Engineer: The target is an archaeal histidine phosphatase family protein, possibly one domain of it: MNNTYYFLRHAATAVDKTKPVSQWVLSEEGKKQAERIAEHNVFQRMDIIICSEEEKAYQTSLFLSKKIEKPVIKFPGLKELNRDASGFLEKDAFEDTVRECMTRLYTSVRGWEKGIDALERFSSAIGELEDTYDRKSIVVVSHGLVINLYLAHLLGMLPEAHERMQQNTFCDFGIVCDGDVLKDIIQTKKTEPRPADQQEGQSAPKE

The starting design is a 73-residue minibinder: MLKEEIKELAEKFGMNEEEAEKYLKEKMEEVFDDDFSDLSEDDYELLLKYFARSFLRAIKNGKFEEFFKKKRR

Computed backbone of the complex, before any changes:
Amino acid sequence: MNNTYYFLRHAATAVDKTKPVSQWVLSEEGKKQAERIAEHNVFQRMDIIICSEEEKAYQTSLFLSKKIEKPVIKFPGLKELNRDASGFLEKDAFEDTVRECMTRLYTSVRGWEKGIDALERFSSAIGELEDTYDRKSIVVVSHGLVINLYLAHLLGMLPEAHERMQQNTFCDFGIVCDGDVLKDIIQTKKTEPRPADQQEGQSAPKE
Amino acid sequence: MLKEEIKELAEKFGMNEEEAEKYLKEKMEEVFDDDFSDLSEDDYELLLKYFARSFLRAIKNGKFEEFFKKKRR
């Protein structure tokens, strides 16, 4: 039996049009979200805290680290689908770009990383964690697009990745063991789909 | 890279590996509504790898029809 992975989306970020999205940091609301999720019972017995190298994921993981008194380990390959080439996009352009990248996967839209490349990169990083640790409970703090691509792939729902991403948000998590999804990141009960722009704190009210 | 996925598909559908690979490629073209003529060989192989794995997982999970149904919208 291999490791159990708890894939946690980072908390909400503050929009900063002067910087690439990859460099944004948690908003005040994001800090509150991260503090609340750190109190969740599921995370109290984690063996290892892994995060993406992006600052927002690291900041989210620090709340977990403080709560359970374990160090955060930044790990390569867990970054978001790279979206820096387009700069800041207004809501409609952002939503259209996300839809294209998440549904076609093999096309670079507005200079963004291809969805299939992001999926391979993220999958390879999880494979490295599987080779490095044995029978550990590992929280992996990462990002909306890559986590949703990976979970949709494991569920045999890769063509539905975009629709699925609209049904989860900041600090939602899924659980995977031995390639089986034990807890999906989306809920099956009626939850209003969230626009893709709410996934990063862009234009979303009261995050 | 793909050999394990093609072998598994061939066994599940009672076909040889050449037939399974052809079947898989045709289904991928159907799902994406694209012949991928503009795709590099490396990108095509990577896409086919993950398509094949996701397709096999859909079969395992009893979601075969769902895998194809929603992509035509």
């Amino acid at each position: 039996m291999n490791n159990t992975y708890y894939f946690l989306r980072h908390a909400a970020t503050a929009v900063d049009k002067t910087k690439p999205v990859s460099q944004w940091v948690l908003s005040e609301e994001g800090k509150k979200q991260a503090e609340r999720i750190a109190e969740h019972n599921v995370f109290q017995r984690m063996d290892i805290i892994i995060c993406s190298e992006e600052e927002k994921a690291y900041q989210t993981s620090l709340f977990l680290s403080k709560k359970i008194e374990k160090p955060v380990i930044k790990f390569p390959g867990l970054k978001e689908l790279n979206r820096d080439a387009s700069g800041f996009l207004e809501k409609d352009a952002f939503e259209d770009t996300v839809r294209e990248c998440m549904t076609r996967l093999y096309t670079s839209v507005r200079g963004w990383e291809k969805g299939i490349d992001a999926l391979e990169r993220f999958s390879s990083a999880i494979g490295e964690l599987e080779d490095t640790y044995d029978r550990k409970s590992i929280v992996v703090v990462s990002h909306g697009l890559v986590i949703n691509l990976y979970l949709a792939h494991l569920l045999g729902m890769l063509p539905e990745a975009h629709e699925r991403m609209q049904q989860n948000t900041f600090c939602d998590f899924g659980i995977v063991c031995d390639g089986d999804v034990l807890k999906d990141i989306i809920q099956t009960k009626k939850t209003e789909p969230r626009p893709a722009d709410q996934q990063e704190g862009q234009s979303a009210p009261k995050e | 890279m793909l050999k394990e996925e093609i072998k598994e598909l061939a066994e599940k559908f009672g076909m040889n590996e050449e037939e399974a690979e052809k079947y898989l490629k045709e289904k991928m073209e159907e799902v994406f509504d694209d012949d991928f003529s503009d795709l590099s060989e490396d990108d095509y192989e990577l896409l086919l790898k993950y398509f094949a794995r996701s397709f096999l997982r859909a079969i395992k999970n009893g979601k075969f029809e769902e895998f194809f149904k929603k992509k035509r919208r």

How does it sit?

Analyst: Binder helix 3 supplies most contacts, running from target Ile116 and Glu120 past His153 to the loop around Gly156. Binder Phe32, Asp34, Phe36 and Leu39 gather around target Tyr106, while Phe67 in helix 4 rests against target Gly156 and Pro159. All structures and outcomes here are computed, not measured.

Engineer: Imagine a version differing only by Phe32Ile and Arg53Tyr. How would its affinity compare?

Analyst: Its predicted affinity is far lower. In the parent sequence, Phe32 in helix 2 lies against target Arg104 and Tyr106, and Arg53 in helix 3 against target His153. The variant cannot be placed reliably, so its contacts are unknown and either mutation could be responsible.

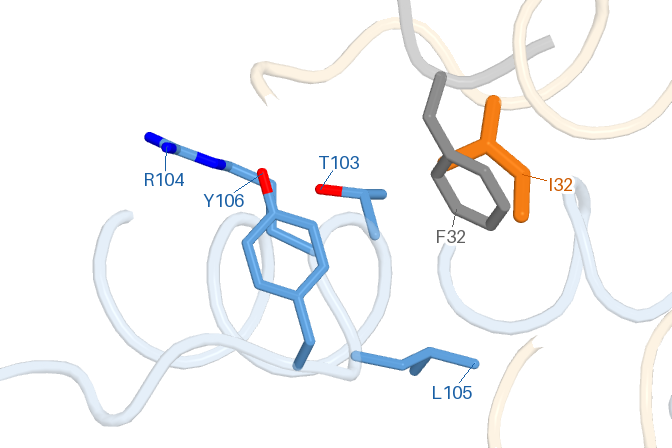
Phe32Ile near target Arg104 and Tyr106, with the old side chain gray, the new one orange and target residues blue. Here and below, any dashes link polar atoms that lie close in one sampled model; only those that persist from model to model count as bonds in the text.

Engineer: Is binding preserved with Phe32His and Phe36Trp?

Analyst: No, it is predicted to fall sharply. Both phenylalanines touch target Tyr106, and no dependable pose emerges without them. Histidine is more polar and tryptophan bulkier, so either might upset this aromatic cluster.

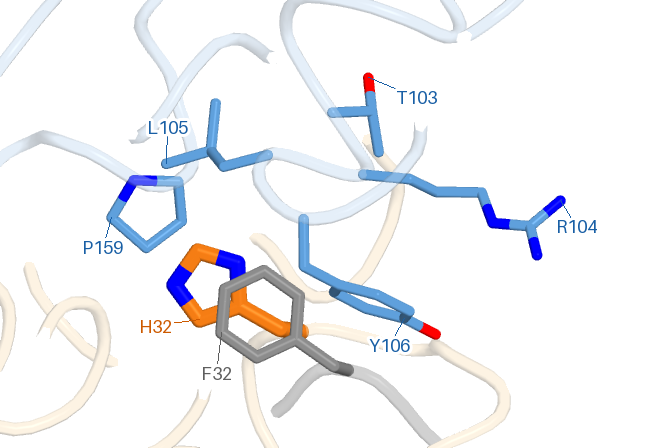
Phe32His beside target Arg104, Tyr106 and Pro159.

Engineer: What verdict would you give Ala58Glu with Lys60Tyr?

Analyst: Very unfavourable in the prediction. On helix 3, Ala58 sits against target Gly156 and Lys60 forms a salt bridge with target Asp180. The new arrangement is uncertain, but glutamate may crowd the target loop, and tyrosine cannot supply lysine's charge.

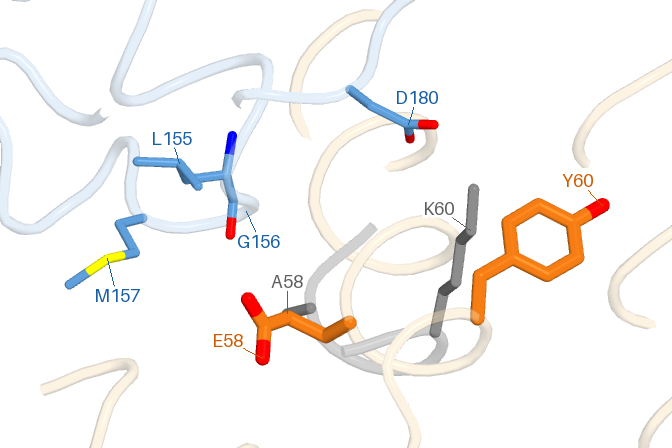
Ala58Glu and Lys60Tyr with target Gly156 and Asp180.

Engineer: How would affinity compare with Tyr50Ser and Arg53Phe?

Analyst: It is expected to be much lower. Tyr50 in helix 3 covers target Leu119, Glu120, Ser123 and His153 and hydrogen-bonds to Glu120, while Arg53 also meets His153. Serine probably leaves that patch underfilled, though there is no trustworthy pose to confirm it.

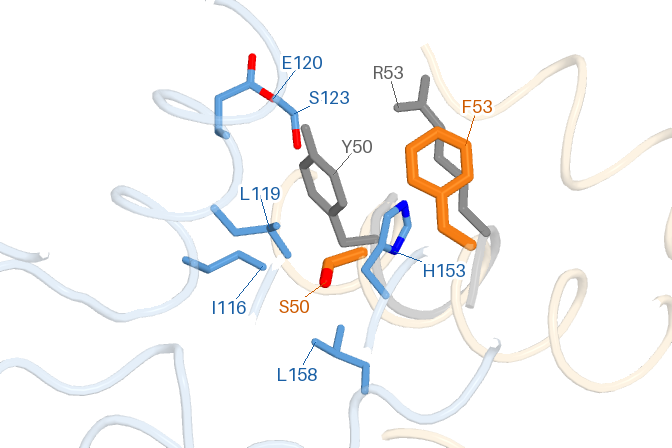
Tyr50Ser and Arg53Phe, laid onto the earlier pose, near target Leu119, Glu120 and His153.

Engineer: Does binding survive Phe32Tyr and Arg57Asn?

Analyst: It is predicted to improve, and this design becomes the parent sequence. Tyr32 keeps a ring against target Tyr106 and gains a hydrogen bond to target Arg104 involving the backbone. In helix 3, Arg57 bonds to the backbone of target Leu154 and Gly179, whereas Asn57 bonds to that of His153 and Leu154, still resting on Leu154. A short amide may suit this exposed backbone, but the credit cannot be divided.

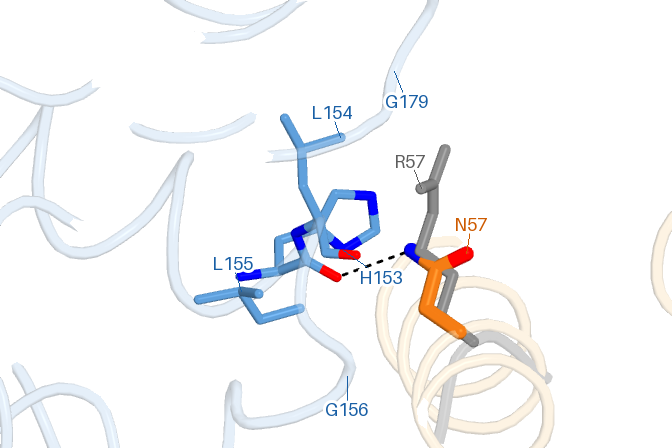
Arg57Asn among target His153, Leu154 and Gly179.

Engineer: What is your verdict on Lys60Tyr with Phe67His?

Analyst: Unfavourable; modelled binding goes down. Lys60's salt bridge to target Asp180 disappears, as does Phe67's packing against target Gly156 and Pro159. Neither replacement keeps a consistent contact, so both losses may matter.

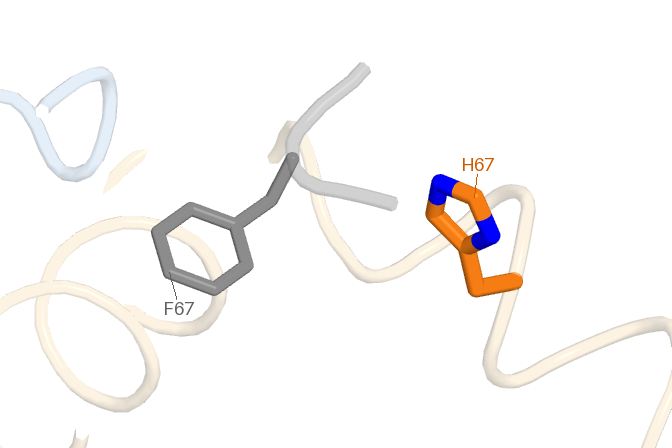
Phe67His, with the old binder laid onto the new pose.

Engineer: Suppose the mutations are Ala58Gln and Lys71Ser. How does affinity compare?

Analyst: It is computed to be far lower. Gln58 trades alanine's packing for a hydrogen bond to the backbone of target Gly156. Loop residue Lys71 only grazes target Glu163, and serine makes no lasting contact. Binder Phe67 also leaves target Gly156 and Pro159, suggesting that the longer glutamine disturbs nearby packing.

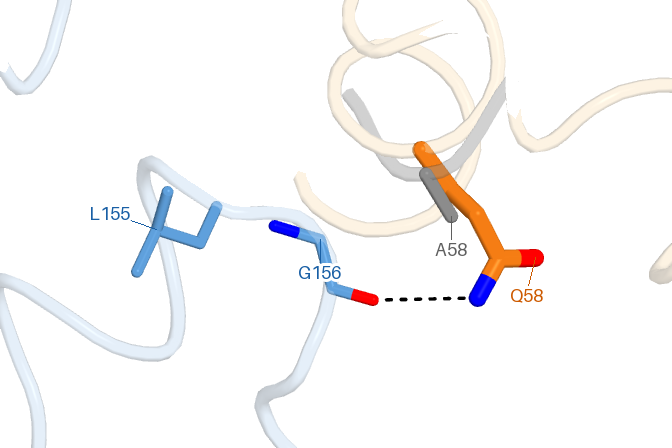
Ala58Gln next to target Leu155 and Gly156.

Engineer: Is binding preserved with Tyr32His and Phe36Ala?

Analyst: No, predicted binding drops steeply. Tyr32 and Phe36 both lean on target Tyr106, with Tyr32 also bonding to target Arg104. The variant has no reliable placement. Making one ring smaller and deleting the other plausibly leaves Tyr106 poorly covered.

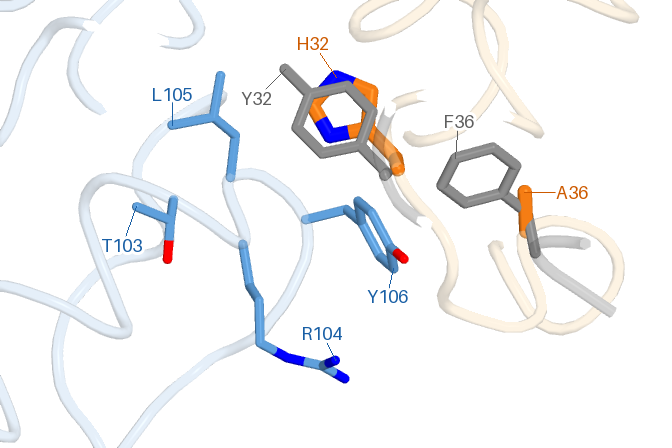
Tyr32His and Phe36Ala around target Arg104 and Tyr106.

Engineer: How would you judge Leu46Tyr with Phe67Trp?

Analyst: Strongly unfavourable for modelled binding. Tyr46 in helix 3 meets target Ile116 and Glu120 just as leucine does, while Trp67 keeps target Pro159 but loses Gly156. Elsewhere, binder Tyr32 loses target Arg104 and Tyr106, and binder Asp34 stops packing against Tyr106. The added bulk may shift the whole binder.

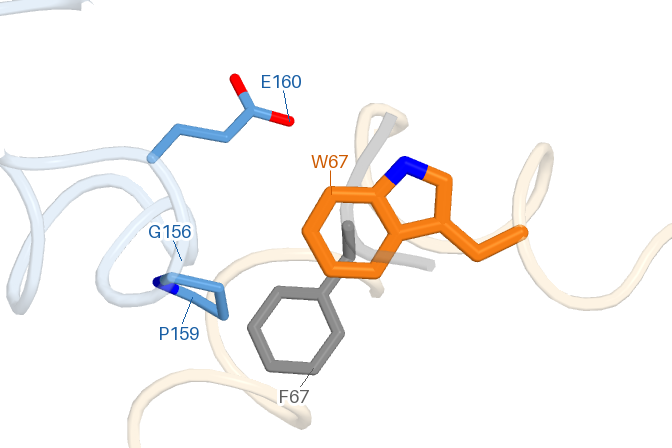
Phe67Trp near target Gly156, Pro159 and Glu160, with the old binder laid onto the new pose.

Engineer: Where would Tyr32His and Arg73Tyr leave affinity?

Analyst: Far below the parent sequence, by prediction. No convincing pose forms. Arg73, at the binder's tip, has no stable target contact to lose, so suspicion falls on Tyr32's hold on target Arg104 and Tyr106, although the new terminal tyrosine could contribute.

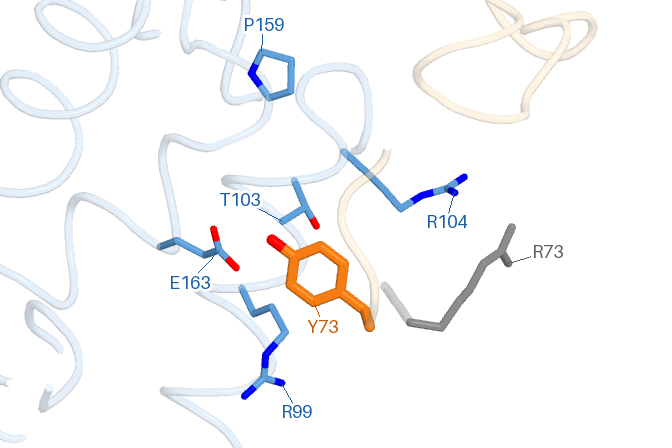
Arg73Tyr with target Arg99, Arg104 and Glu163.

Engineer: Does binding hold with Ala58Gln and Arg73Lys?

Analyst: No, it is predicted to be greatly reduced. Gln58 again bonds to the backbone of target Gly156, and this time binder Ser54 loses its packing against target Leu158. Neither residue at 73 engages the target steadily. I infer that position 58 needs smallness more than a hydrogen bond.

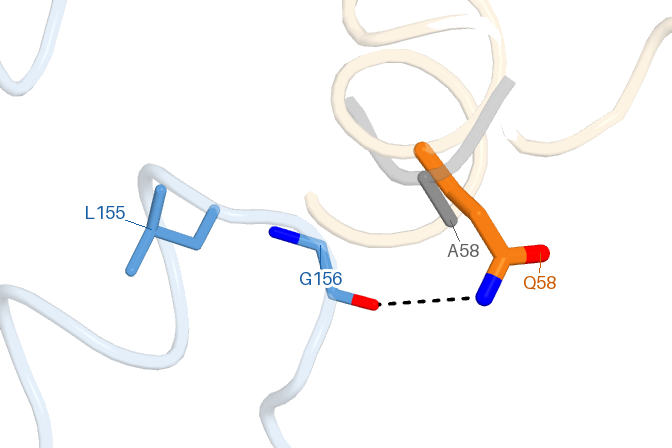
Ala58Gln beside target Leu155 and Gly156.

Engineer: And your verdict on Val31Phe with Asn57Trp?

Analyst: Unfavourable; computed binding falls a long way. Val31 in helix 2 touches target Pro159, and Asn57 bonds to the backbone of target His153 and Leu154. Large rings may not fit at either site, but the pose is too uncertain to tell.

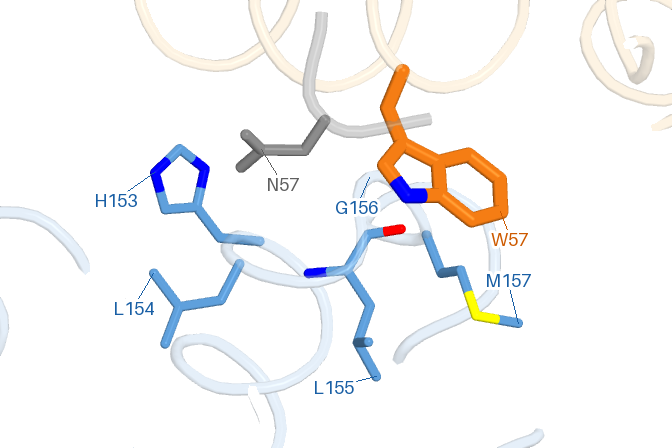
Asn57Trp near target His153, Leu154 and Leu155.

Engineer: Imagine Tyr50Leu together with Lys63Arg. How would affinity compare?

Analyst: Predicted affinity is higher, so both mutations join the parent sequence. Leu50 keeps target Ile116, Leu119 and His153, giving up Ser123 and Glu120, hydrogen bond included. In helix 4, Lys63 only brushes target Leu155 and Met157, whereas Arg63 bonds to the Leu155 backbone and lies against Met157. Binder Asp43 gains contact with target Ile116, while Asn57 and Asn61 lose their bonds to target Leu154 and Leu155, respectively. Leucine may suit the hydrophobic patch and arginine may reach the loop better, but neither is tested alone.

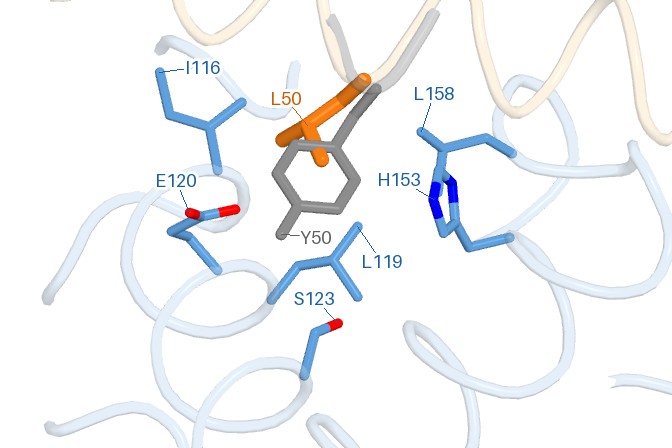
Tyr50Leu among target Ile116, Leu119, Glu120 and His153.

Engineer: Is binding preserved with Leu39Val and Leu47Phe?

Analyst: Yes, essentially preserved in the prediction, and the parent sequence stays. Loop residue Val39 still touches target Tyr106. Phe47 in helix 3 retains target Tyr106 and Ile116 and adds Leu105. Binder Tyr32 gains target Pro159, while binder Lys49 loses its salt bridge to target Glu120. These hydrophobic swaps seem tolerated.

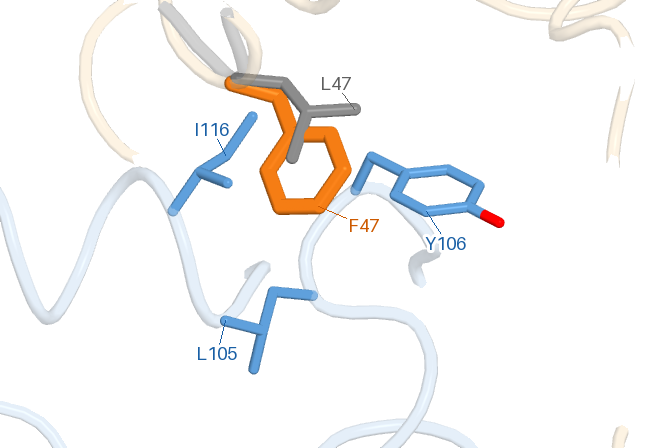
Leu47Phe beside target Leu105, Tyr106 and Ile116.

Engineer: What verdict would you give Tyr32Met with Leu47Glu?

Analyst: Very unfavourable; expected binding plunges. Tyr32 and Leu47 both contact target Tyr106, and Leu47 also reaches target Ile116. With no credible new pose, I can only infer a cost from losing the ring, putting a charge into a hydrophobic patch, or both.

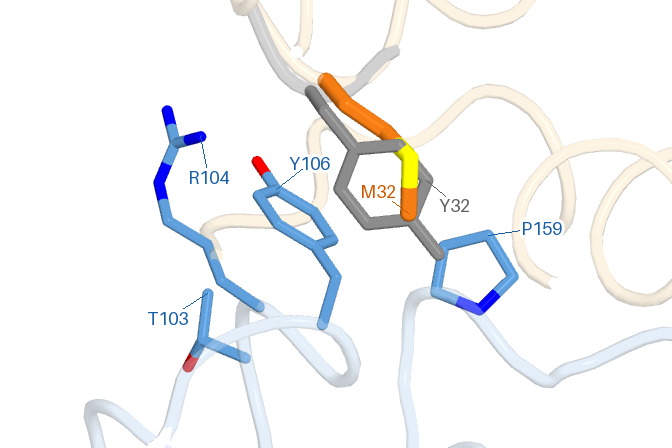
Tyr32Met, laid onto the earlier pose, near target Arg104, Tyr106 and Pro159.

Engineer: How would affinity compare with Leu50Tyr and Ser54Phe?

Analyst: It is modelled as much lower. Tyr50 regains its hydrogen bond to target Glu120, but it and binder Asp43 lose target Ile116. In helix 3, Phe54 spreads over target Gly156, Leu158 and Pro159, yet lacks serine's bond to the Leu158 backbone. Earlier parent sequences accommodate Tyr50, so Phe54 is the likelier cause.

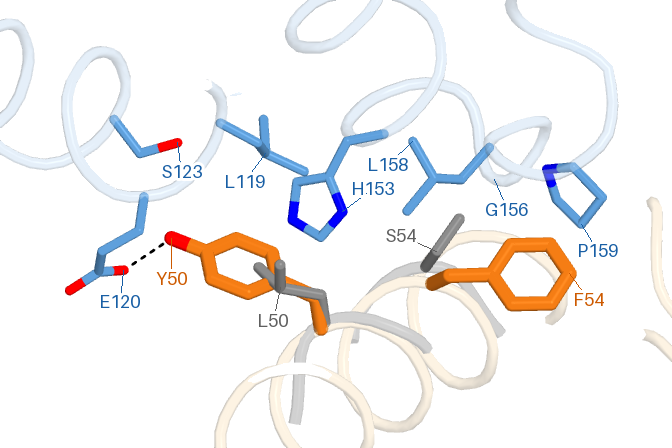
Leu50Tyr and Ser54Phe with target Glu120, His153, Leu158 and Pro159.

Engineer: Is binding preserved with Leu47Phe and Lys71Arg?

Analyst: Yes, predicted binding is roughly unchanged, and neither mutation is carried forward. Phe47 meets target Tyr106 and Ile116 as leucine does. Lys71 only skims target Pro159, whereas Arg71 packs against Pro159 and Glu160 and forms a salt bridge with the latter. Binder Tyr32 also gains Pro159. The contacts do not explain why these additions bring no benefit.

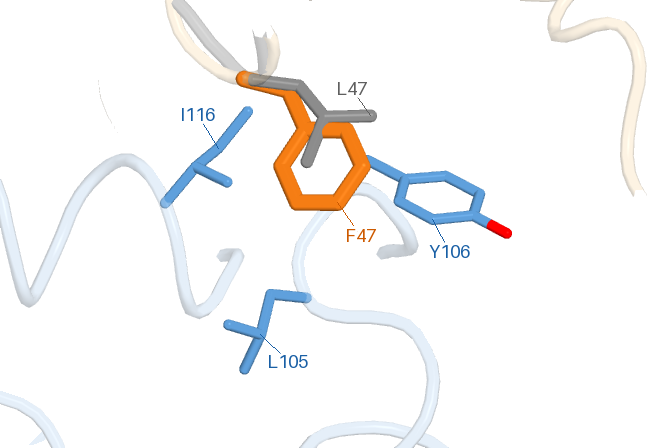
Leu47Phe near target Leu105, Tyr106 and Ile116.

Engineer: Which design comes out best overall?

Analyst: The one carrying Phe32Tyr, Tyr50Leu, Arg57Asn and Lys63Arg. Its interface is confidently modelled, and it is predicted to bind far better than the start: MLKEEIKELAEKFGMNEEEAEKYLKEKMEEVYDDDFSDLSEDDYELLLKLFARSFLNAIKNGRFEEFFKKKRR

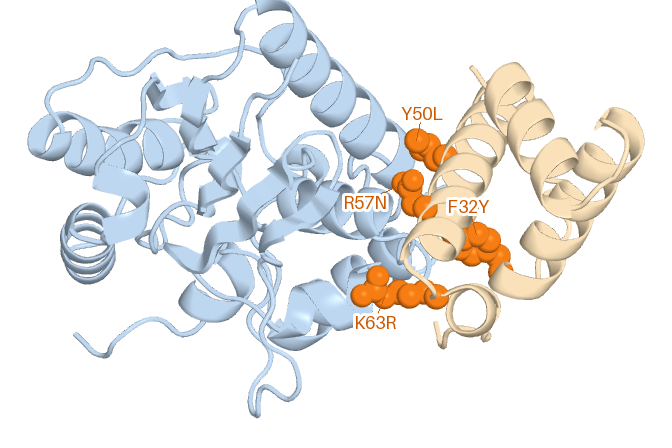
The whole final complex, target pale blue and binder pale orange, with side chains that differ from the start as orange spheres.

Engineer: So what does this target want from a binder?

Analyst: The predictions favor an aromatic and hydrophobic cluster around target Tyr106: tyrosine or phenylalanine at binder position 32, Phe36, leucine or valine at 39, and leucine or phenylalanine at 47. Binder Leu46 and Leu50 cover the helical patch around target Ile116. Along target His153 to Leu158, they favor hydrogen bonds to the backbone from binder Ser54, Asn57 and Arg63, with a small Ala58 and Phe67 against target Gly156, and Lys60 paired with target Asp180.

They disfavor designs with histidine or a nonaromatic residue at 32, a charge at 47, serine at 50, or extra bulk at 54 and 58. Because the mutations come in pairs, each single-position preference is an inference. Above all, avoid buying a new contact at the expense of the packing around target Tyr106 and Gly156.